# Side-chain swaps in a nanobody against a YchJ-like protein

The target was the YchJ-like middle NTF2-like domain-containing protein from Thalassotalea.

Target sequence: MLCLCGSKQNENACCKRIVEGSRVANFPEQLMRSRYYSYAVKNVNYLCNTYTSPQKVASLKADISAWCQQTQWLKLVIHDAENISREEFMQRASNAQSSLLPTVTFSAFFIVDNVYCQMSEKSRFTVEDNQWRYESGDVIEQIEIAKLTRNSPCPCESGKKYKRCCMR

Starting nanobody, numbered sequentially rather than by an antibody scheme: QVQLVESGGGLVQAGGTLKLSCAASGSNFFPPKMAWYRQAPGKQRELVASIFVIGLTDYADSVKGRFTISKDNAENTLYLRMNSLKPEDTAVYYCKASLFGLSTIESYWGQGTQVTVSS

A model of the two together, with the target as the first chain:
């Protein structure tokens, strides 16, 4: 099956292996795509584990779990990605050559409460325990694209009505 | 850019009722999660109740059964109905909105409204 992150690769050559731990995300974009994949398959543990340590507050798991259960993720579009390898990032950080974190800018499309929504974010990443972690980000935009009714065309672009597709 | 304005606080006798409101402006999108927190003098700010956009609620044990959180998506307004008020409910009550990005969780806070419960 093609990866849900929209890379057009098989999931076993993409996010599934990263989320399962048999491959390591070497670039920020791979981590971001794996986090999107994890929202889509509702892998709460992976999402929580890929935040930096200061963000792992007591409420994190419950909040992420509740949000995953309420949302259905349909599409990811990468607009820009500042891909630097883990090794190169750690070398730059040890040399104090830059304090700027690499970013990935994207839009994600989802359904919540029968509303088709878009959110856009510029996410910043750092390395912790020799792994990429989500550090911080700016929400650029959140848009309600459409309220869906049973007979609406399904926003997943399956060609089916909503009631016969994502509403189920 | 979400701005939150609380209202409805005041002085009330024990056993009484108040209804707090929090108007959200600066966006036509109702925040994915909204909550009421409170802070009594000399204490840490604590969660009172929360509500997700789809209506899922949670309550602190100390207020469960007495307080009701609700929302009006059309008016972008969060409510807290407080019944059977006790002197220990005296606090500044704050509205919080959480915007969930794919990774980012941004929080916005109101300025607070004072609730004072006299014996």
């Amino acid at each position: 099956m093609l990866c849900l992150c929209g890379s057009k690769q098989n999931e076993n050559a993409c996010c599934k292996r990263i989320v399962e731990g048999s491959r390591v995300a070497n670039f920020p974009e791979q981590l971001m795509r794996s986090r999107y994949y994890s929202y889509a398959v509702k892998n709460v543990n992976y999402l929580c584990n890929t935040y930096t340590s200061p963000q792992k507050v007591a409420s994190l798991k419950a909040d992420i779990s509740a949000w995953c259960q309420q949302t259905q993720w349909l599409k990811l579009v990468i607009h820009d990605a500042e891909n630097i390898s883990r090794e190169e990032f750690m070398q730059r950080a040890s040399n104090a050559q830059s304090s700027l974190l690499p970013t990935v800018t994207f839009s994600a499309f989802f359904i919540v409460d029968n509303v088709y929504c878009q959110m856009s974010e510029k996410s910043r990443f750092t390395v912790e325990d020799n792994q990429w972690r989500y550090e911080s980000g700016d929400v650029i935009e959140q848009i309600e694209i459409a309220k869906l009714t049973r007979n609406s065309p399904c926003p997943c672009e399956s060609g089916k009505k909503y009631k016969r597709c994502c509403m189920r | 850019q979400v701005q939150l304005v609380e209202s409805g606080g005041g002085l009330v006798q024990a056993g009484g009722t108040l209804k707090l409101s929090c108007a959200a402006s600066g966006s036509n999108f109702f925040p994915p999660k909204m909550a009421w927190y409170r802070q009594a003098p000399g204490k840490q700010r604590e969660l009172v109740a929360s509500i997700f956009v789809i209506g899922l609620t949670d309550y602190a044990d100390s207020v469960k059964g007495r307080f009701t959180i609700s929302k009006d998506n059309a008016e972008n307004t969060l409510y807290l109905r407080m019944n059977s008020l006790k002197p220990e409910d005296t606090a500044v009550y704050y509205c919080k909105a959480s915007l969930f990005g794919l990774s980012t969780i941004e929080s916005y806070w109101g300025q607070g409204t004072q609730v004072t419960v006299s014996s």

All structures and outcomes were computed predictions, and none was measured in a laboratory.

## CDR3 and the helix-facing residues of CDR1 and CDR2

The first candidate was Leu99Lys + Ser103Ala. In CDR3, Leu99 grazed target Gln142, while Ser103 hydrogen-bonded to target Arg35, Tyr51 and Glu121 and rested against Tyr134. With these swaps, the binder was expected to bind far less tightly than the starting design, which remained the template. No reliable complex emerged, and either swap could have been responsible.

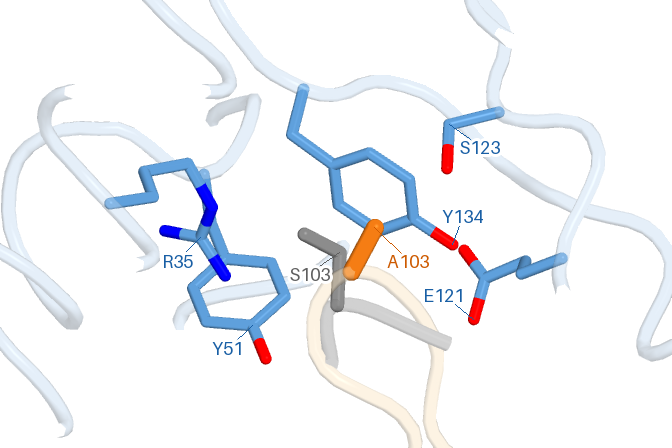
Ser103Ala near target Arg35, Tyr51, Glu121 and Tyr134, with the old side chain gray, the new one orange and target residues blue. The close-ups each come from a single predicted structure, whose polar contacts are dashed; a bond that most other predictions lack is treated as absent in the text.

Phe52Gln + Ile105Val altered a CDR2 ring lying against target Ala66 and Gln70, and a CDR3 residue brushing target Tyr51, Leu60 and Ile64. Carrying both, the binder was impaired in predicted binding. Its placement was uncertain, possibly because both swaps removed nonpolar surface.

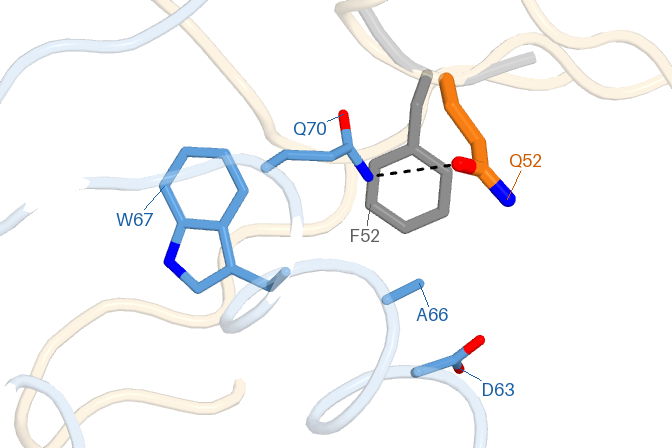
Phe52Gln with target Asp63, Ala66, Trp67 and Gln70.

Phe100Thr + Ser103His replaced the CDR3 ring against target Asp63 and Trp67, along with the hydrogen-bonding serine. The pair made predicted binding much weaker. No dependable structure was available to distinguish lost packing at 100 from crowding at 103.

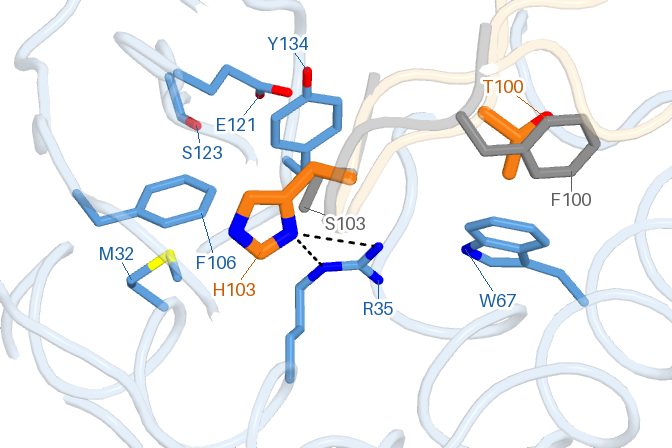
Phe100Thr and Ser103His with target Arg35, Trp67, Glu121 and Tyr134.

Pro32Ala + Phe52Gly + Ser103Ala trimmed three side chains, including a CDR1 proline touching target Trp67. This variant was predicted to lose affinity. Its contacts could not be resolved, though replacing proline and introducing glycine may both have loosened the loops.

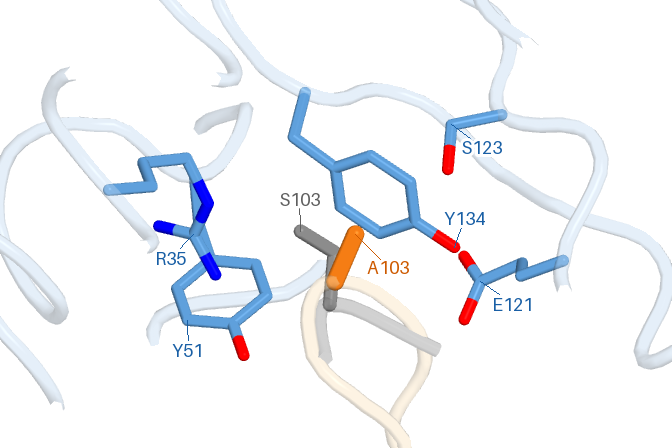
Ser103Ala among target Arg35, Tyr51, Glu121 and Tyr134.

Phe52Gly alone removed the ring from target Ala66 and Gln70. Binding was expected to be weaker than the template's. No trustworthy pose remained, suggesting that this helix needed a substantial side chain against it. This swap could by itself have explained the preceding loss.

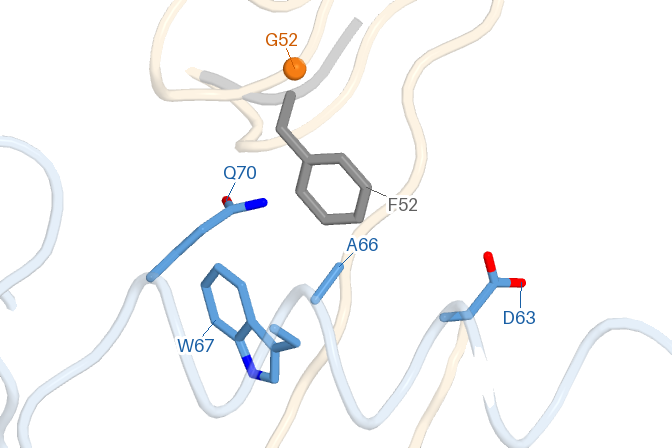
Phe52Gly beside target Asp63, Ala66, Trp67 and Gln70.

Leu99Asn put an amide where leucine had grazed target Gln142. The variant was modelled as about as good a binder as the template, which was retained. Asn99 hydrogen-bonded to Gln142, perhaps only repaying the cost of shedding water from both amides.

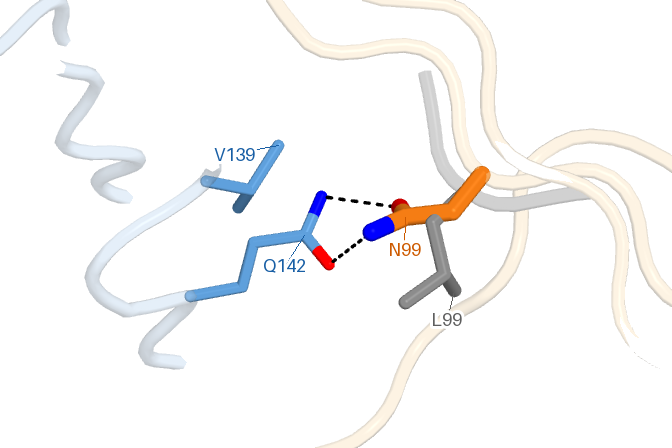
Leu99Asn with target Val139 and Gln142.

Ile54Val + Ser103Ala shortened a CDR2 residue touching target Gln70 and Asp113 and removed the serine's hydroxyl. With both, the binder was expected to bind about as tightly, and the template stayed. Val54 kept its contacts. Ala103 lost the bonds to target Arg35 and Tyr51 but made backbone hydrogen bonds to Glu121 and Tyr134, while the backbone of binder Leu102 picked up Arg35. The hydroxyl therefore seemed dispensable, making Leu99Lys the likelier cause of the first candidate's loss.

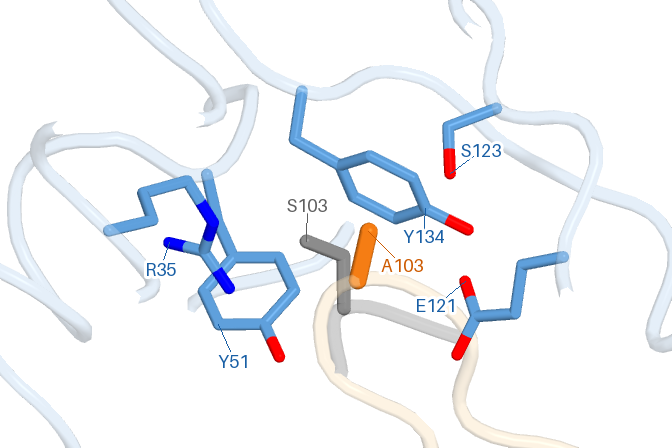
Ser103Ala with target Arg35, Tyr51, Glu121, Ser123 and Tyr134.

Lys33Arg + Leu99Phe changed the CDR1 lysine that formed a salt bridge with target Asp63, plus the leucine near target Gln142. Carrying them, the binder was impaired in computed binding and had no clear placement. Arginine preserved the charge, so altered shape at either site was a plausible cause.

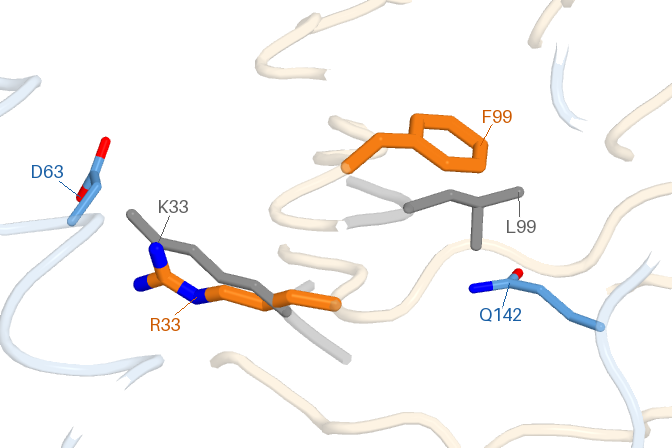
Lys33Arg and Leu99Phe with target Asp63 and Gln142.

Leu99Val + Leu102Tyr changed that same leucine and the CDR3 residue nestled among target Tyr36, Tyr39, Trp73, Phe106 and Met119. Together they made predicted binding far weaker. The complex was unresolved. Tyrosine may have been too large and polar for this hydrophobic pocket, although Val99 could also have contributed.

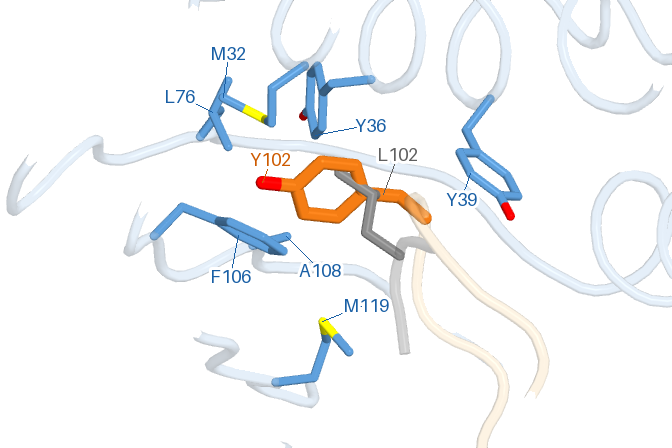
Leu102Tyr among target Tyr36, Tyr39, Phe106 and Met119.

Phe52Asn + Val53Leu + Ser103Lys altered the helix-facing ring, a neighbor skimming target Gln70, Val112 and Asp113, and the serine bonded to target Arg35. The variant was predicted to lose much of its affinity. No credible pose formed; losing the ring and placing a long cation near Arg35 were both possible causes.

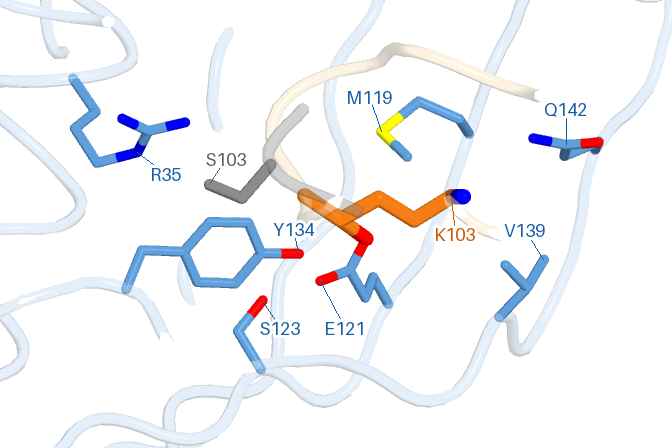
Ser103Lys with target Arg35, Glu121 and Tyr134.

Lys33Leu removed the positive partner of target Asp63. Binding was expected to be far weaker than the template's. The binder had no dependable placement, and since this swap stood alone, the salt bridge appeared to be an important anchor.

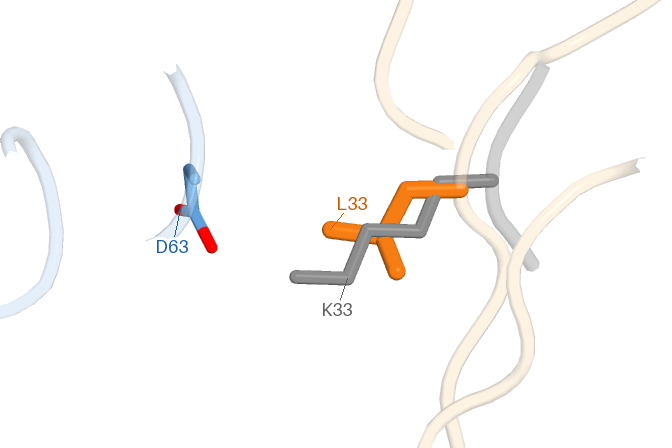
Lys33Leu beside target Asp63.

Ile54Leu + Phe100Leu + Leu102Phe reshaped the hydrophobic residues at target Gln70, Trp67 and the aromatic pocket, respectively. The variant was computed to be a worse binder than the template. Its contacts were uncertain, but a ring at 102 may again have fitted poorly.

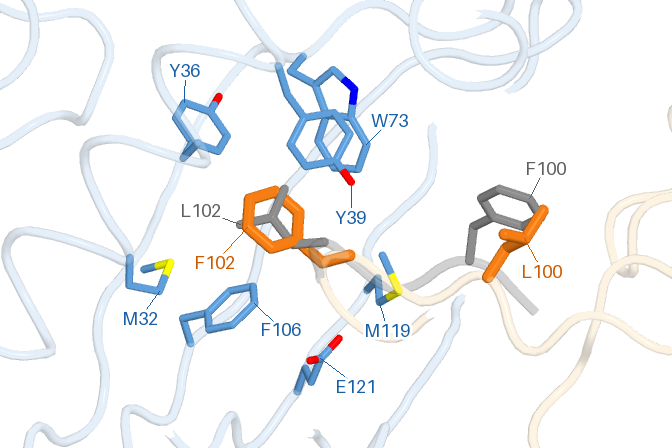
Phe100Leu and Leu102Phe with target Tyr36, Tyr39, Trp73, Phe106 and Met119.

## The Trp67 helix and the Gln142 strand

Phe30Ile + Ile54Thr changed a CDR1 residue with no lasting target contact and the isoleucine against target Gln70 and Asp113. With these swaps, the binder was expected to bind more tightly, and it became the template. Ile30 reached target Glu144, Thr54 hydrogen-bonded to Gln70, and binder Leu56 also settled against Gln70. A hydroxyl plausibly suited this polar spot, but either swap could have supplied the gain.

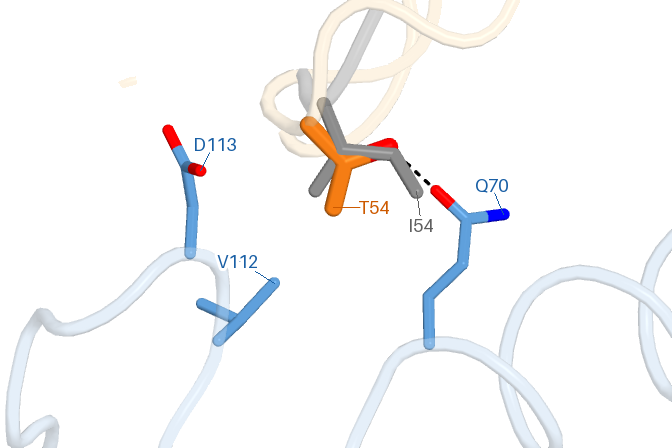
Ile54Thr with target Gln70, Val112 and Asp113.

Phe52Trp + Phe100Ile replaced two rings, the first now against target Ala66, Trp67 and Gln70 and the second against Asp63 and Trp67. Carrying both, the binder was improved in predicted binding and became the template. Trp52 extended to Asp63, while Ile100 kept only Trp67, which binder Val53 now touched too. The larger ring may have covered the helix better as its neighbor shrank, though the swaps were not separated.

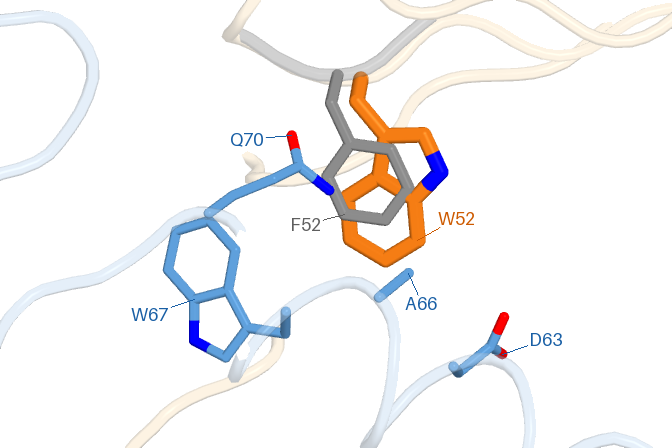
Phe52Trp along target Asp63, Ala66, Trp67 and Gln70.

## CDR3 along the target's strands

Thr104Ile replaced a residue that touched target Val139 and hydrogen-bonded to Glu121 and Tyr134 through both side chain and backbone. The swap made predicted binding stronger and was carried forward. Of those bonds, Ile104 kept only the backbone one to Glu121, but it lay against Glu121, Asp138 and Val139. The backbone of binder Ile30 also gained a bond to target Gln142. Nonpolar coverage apparently outweighed the hydroxyl's bonds.

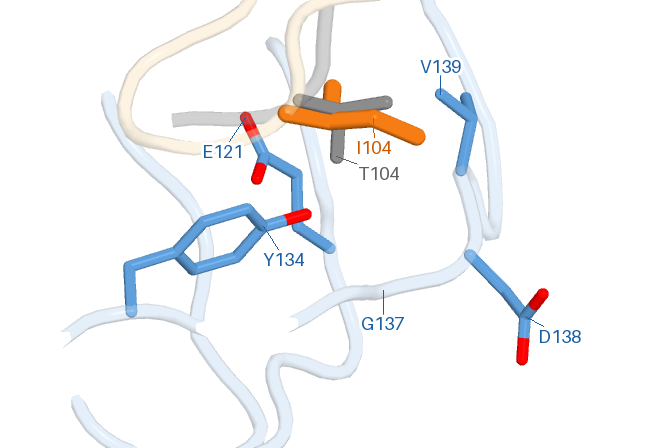
Thr104Ile with target Glu121, Tyr134, Asp138 and Val139.

Pro31Leu + Ile104Val + Glu106Arg changed a CDR1 residue without steady contacts, the new isoleucine, and a glutamate grazing target Gly137. The variant was predicted to gain affinity and became the template. Leu31 still made no lasting contact. Val104 restored the backbone bond to target Tyr134, Arg106 bonded to the backbone of Gly137, and binder Phe29 spread over target Val139, Ile140 and Glu141. Reversing the charge near target Asp138 may have helped, but no swap was isolated.

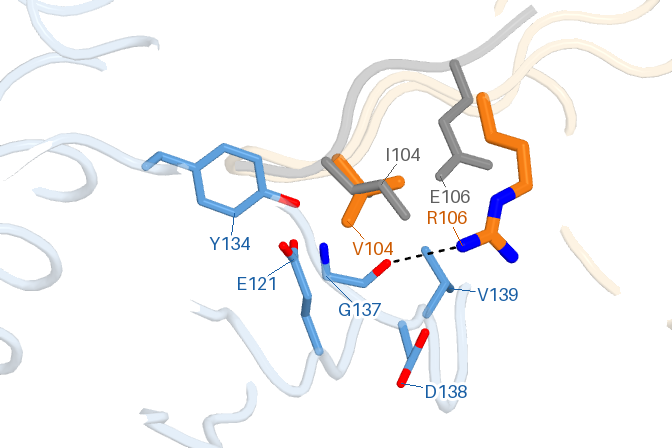
Ile104Val and Glu106Arg with target Glu121, Tyr134, Gly137, Asp138 and Val139.

Leu99Ala shortened a side chain that by now rested on target Val139 and Gln142. Binding was expected to be far weaker than the template's. Ala99 no longer reached the target, and binder Phe29 lost its contacts with Val139, Ile140 and Glu141. Leucine probably supported CDR1 as well as filling space. Asparagine, tolerated on the earlier template, had retained similar length.

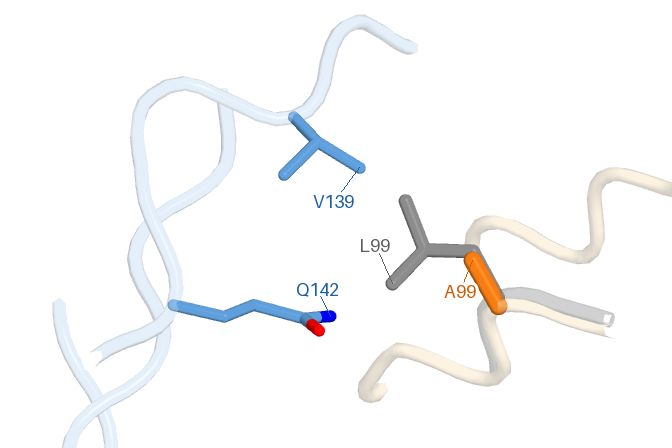
Leu99Ala with target Val139 and Gln142.

Ser98Thr + Ser103Phe changed a CDR3 residue without steady contacts and the serine bonded to target Arg35 and Tyr51. The variant was modelled as a worse binder than the template. Thr98 made no lasting contact. Phe103 met target Met32, Arg35, Phe106, Phe125 and Tyr134 but lost the Arg35 hydrogen bond, while binder Ile30 lost its backbone pairing with target Gln142. The ring may have shifted the binder, although Thr98 could not be excluded.

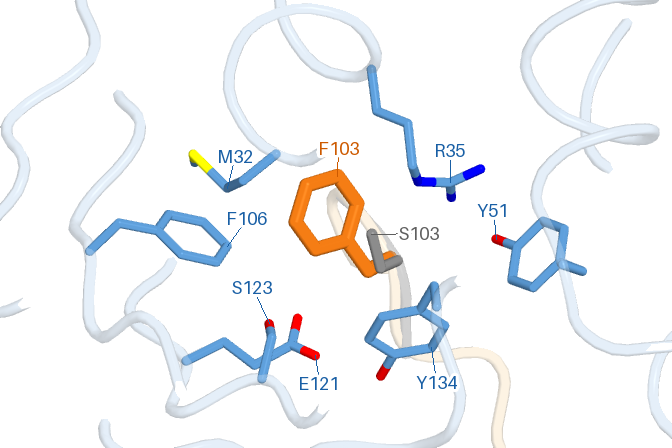
Ser103Phe among target Met32, Arg35, Phe106, Phe125 and Tyr134.

## The assembled interface

The best design combined Phe30Ile + Pro31Leu + Phe52Trp + Ile54Thr + Phe100Ile + Thr104Val + Glu106Arg. It was predicted to bind far more strongly than the starting design, with a confidently modelled interface.

Final sequence: QVQLVESGGGLVQAGGTLKLSCAASGSNFILPKMAWYRQAPGKQRELVASIWVTGLTDYADSVKGRFTISKDNAENTLYLRMNSLKPEDTAVYYCKASLIGLSVIRSYWGQGTQVTVSS

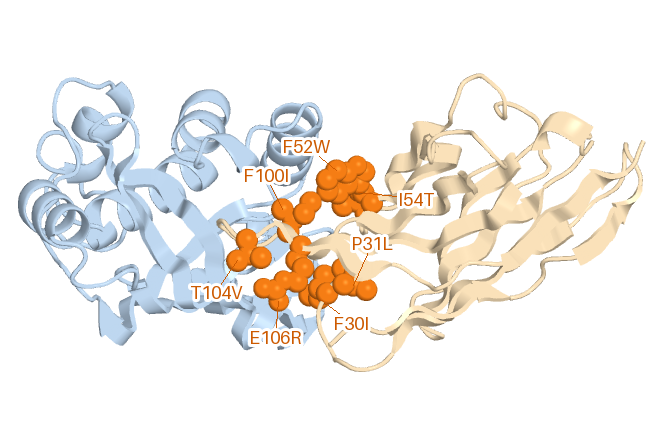
The final complex, with the target pale blue, the binder pale orange and side chains that differ from the start as orange spheres.

Against the target's Trp67 helix, the predictions favored binder Lys33 paired with Asp63 and a large aromatic at 52, the two positions where single swaps were costly on this face. Ile100 against Trp67 and Thr54 bonded to Gln70 accompanied gains. In the target's aromatic pocket, they favored keeping binder Leu102, with a small residue at 103.

Along the target's strands, the predictions favored leucine at binder position 99 and a branched nonpolar residue at 104 over Val139. Ile30, paired through its backbone with target Gln142, and Arg106, near target Asp138, also belonged to improved candidates.

The predictions argued most directly against removing the charge at binder position 33 or truncating 52 or 99. Rings at 102 and bulky residues at 103 also fared poorly, although they appeared only alongside other swaps.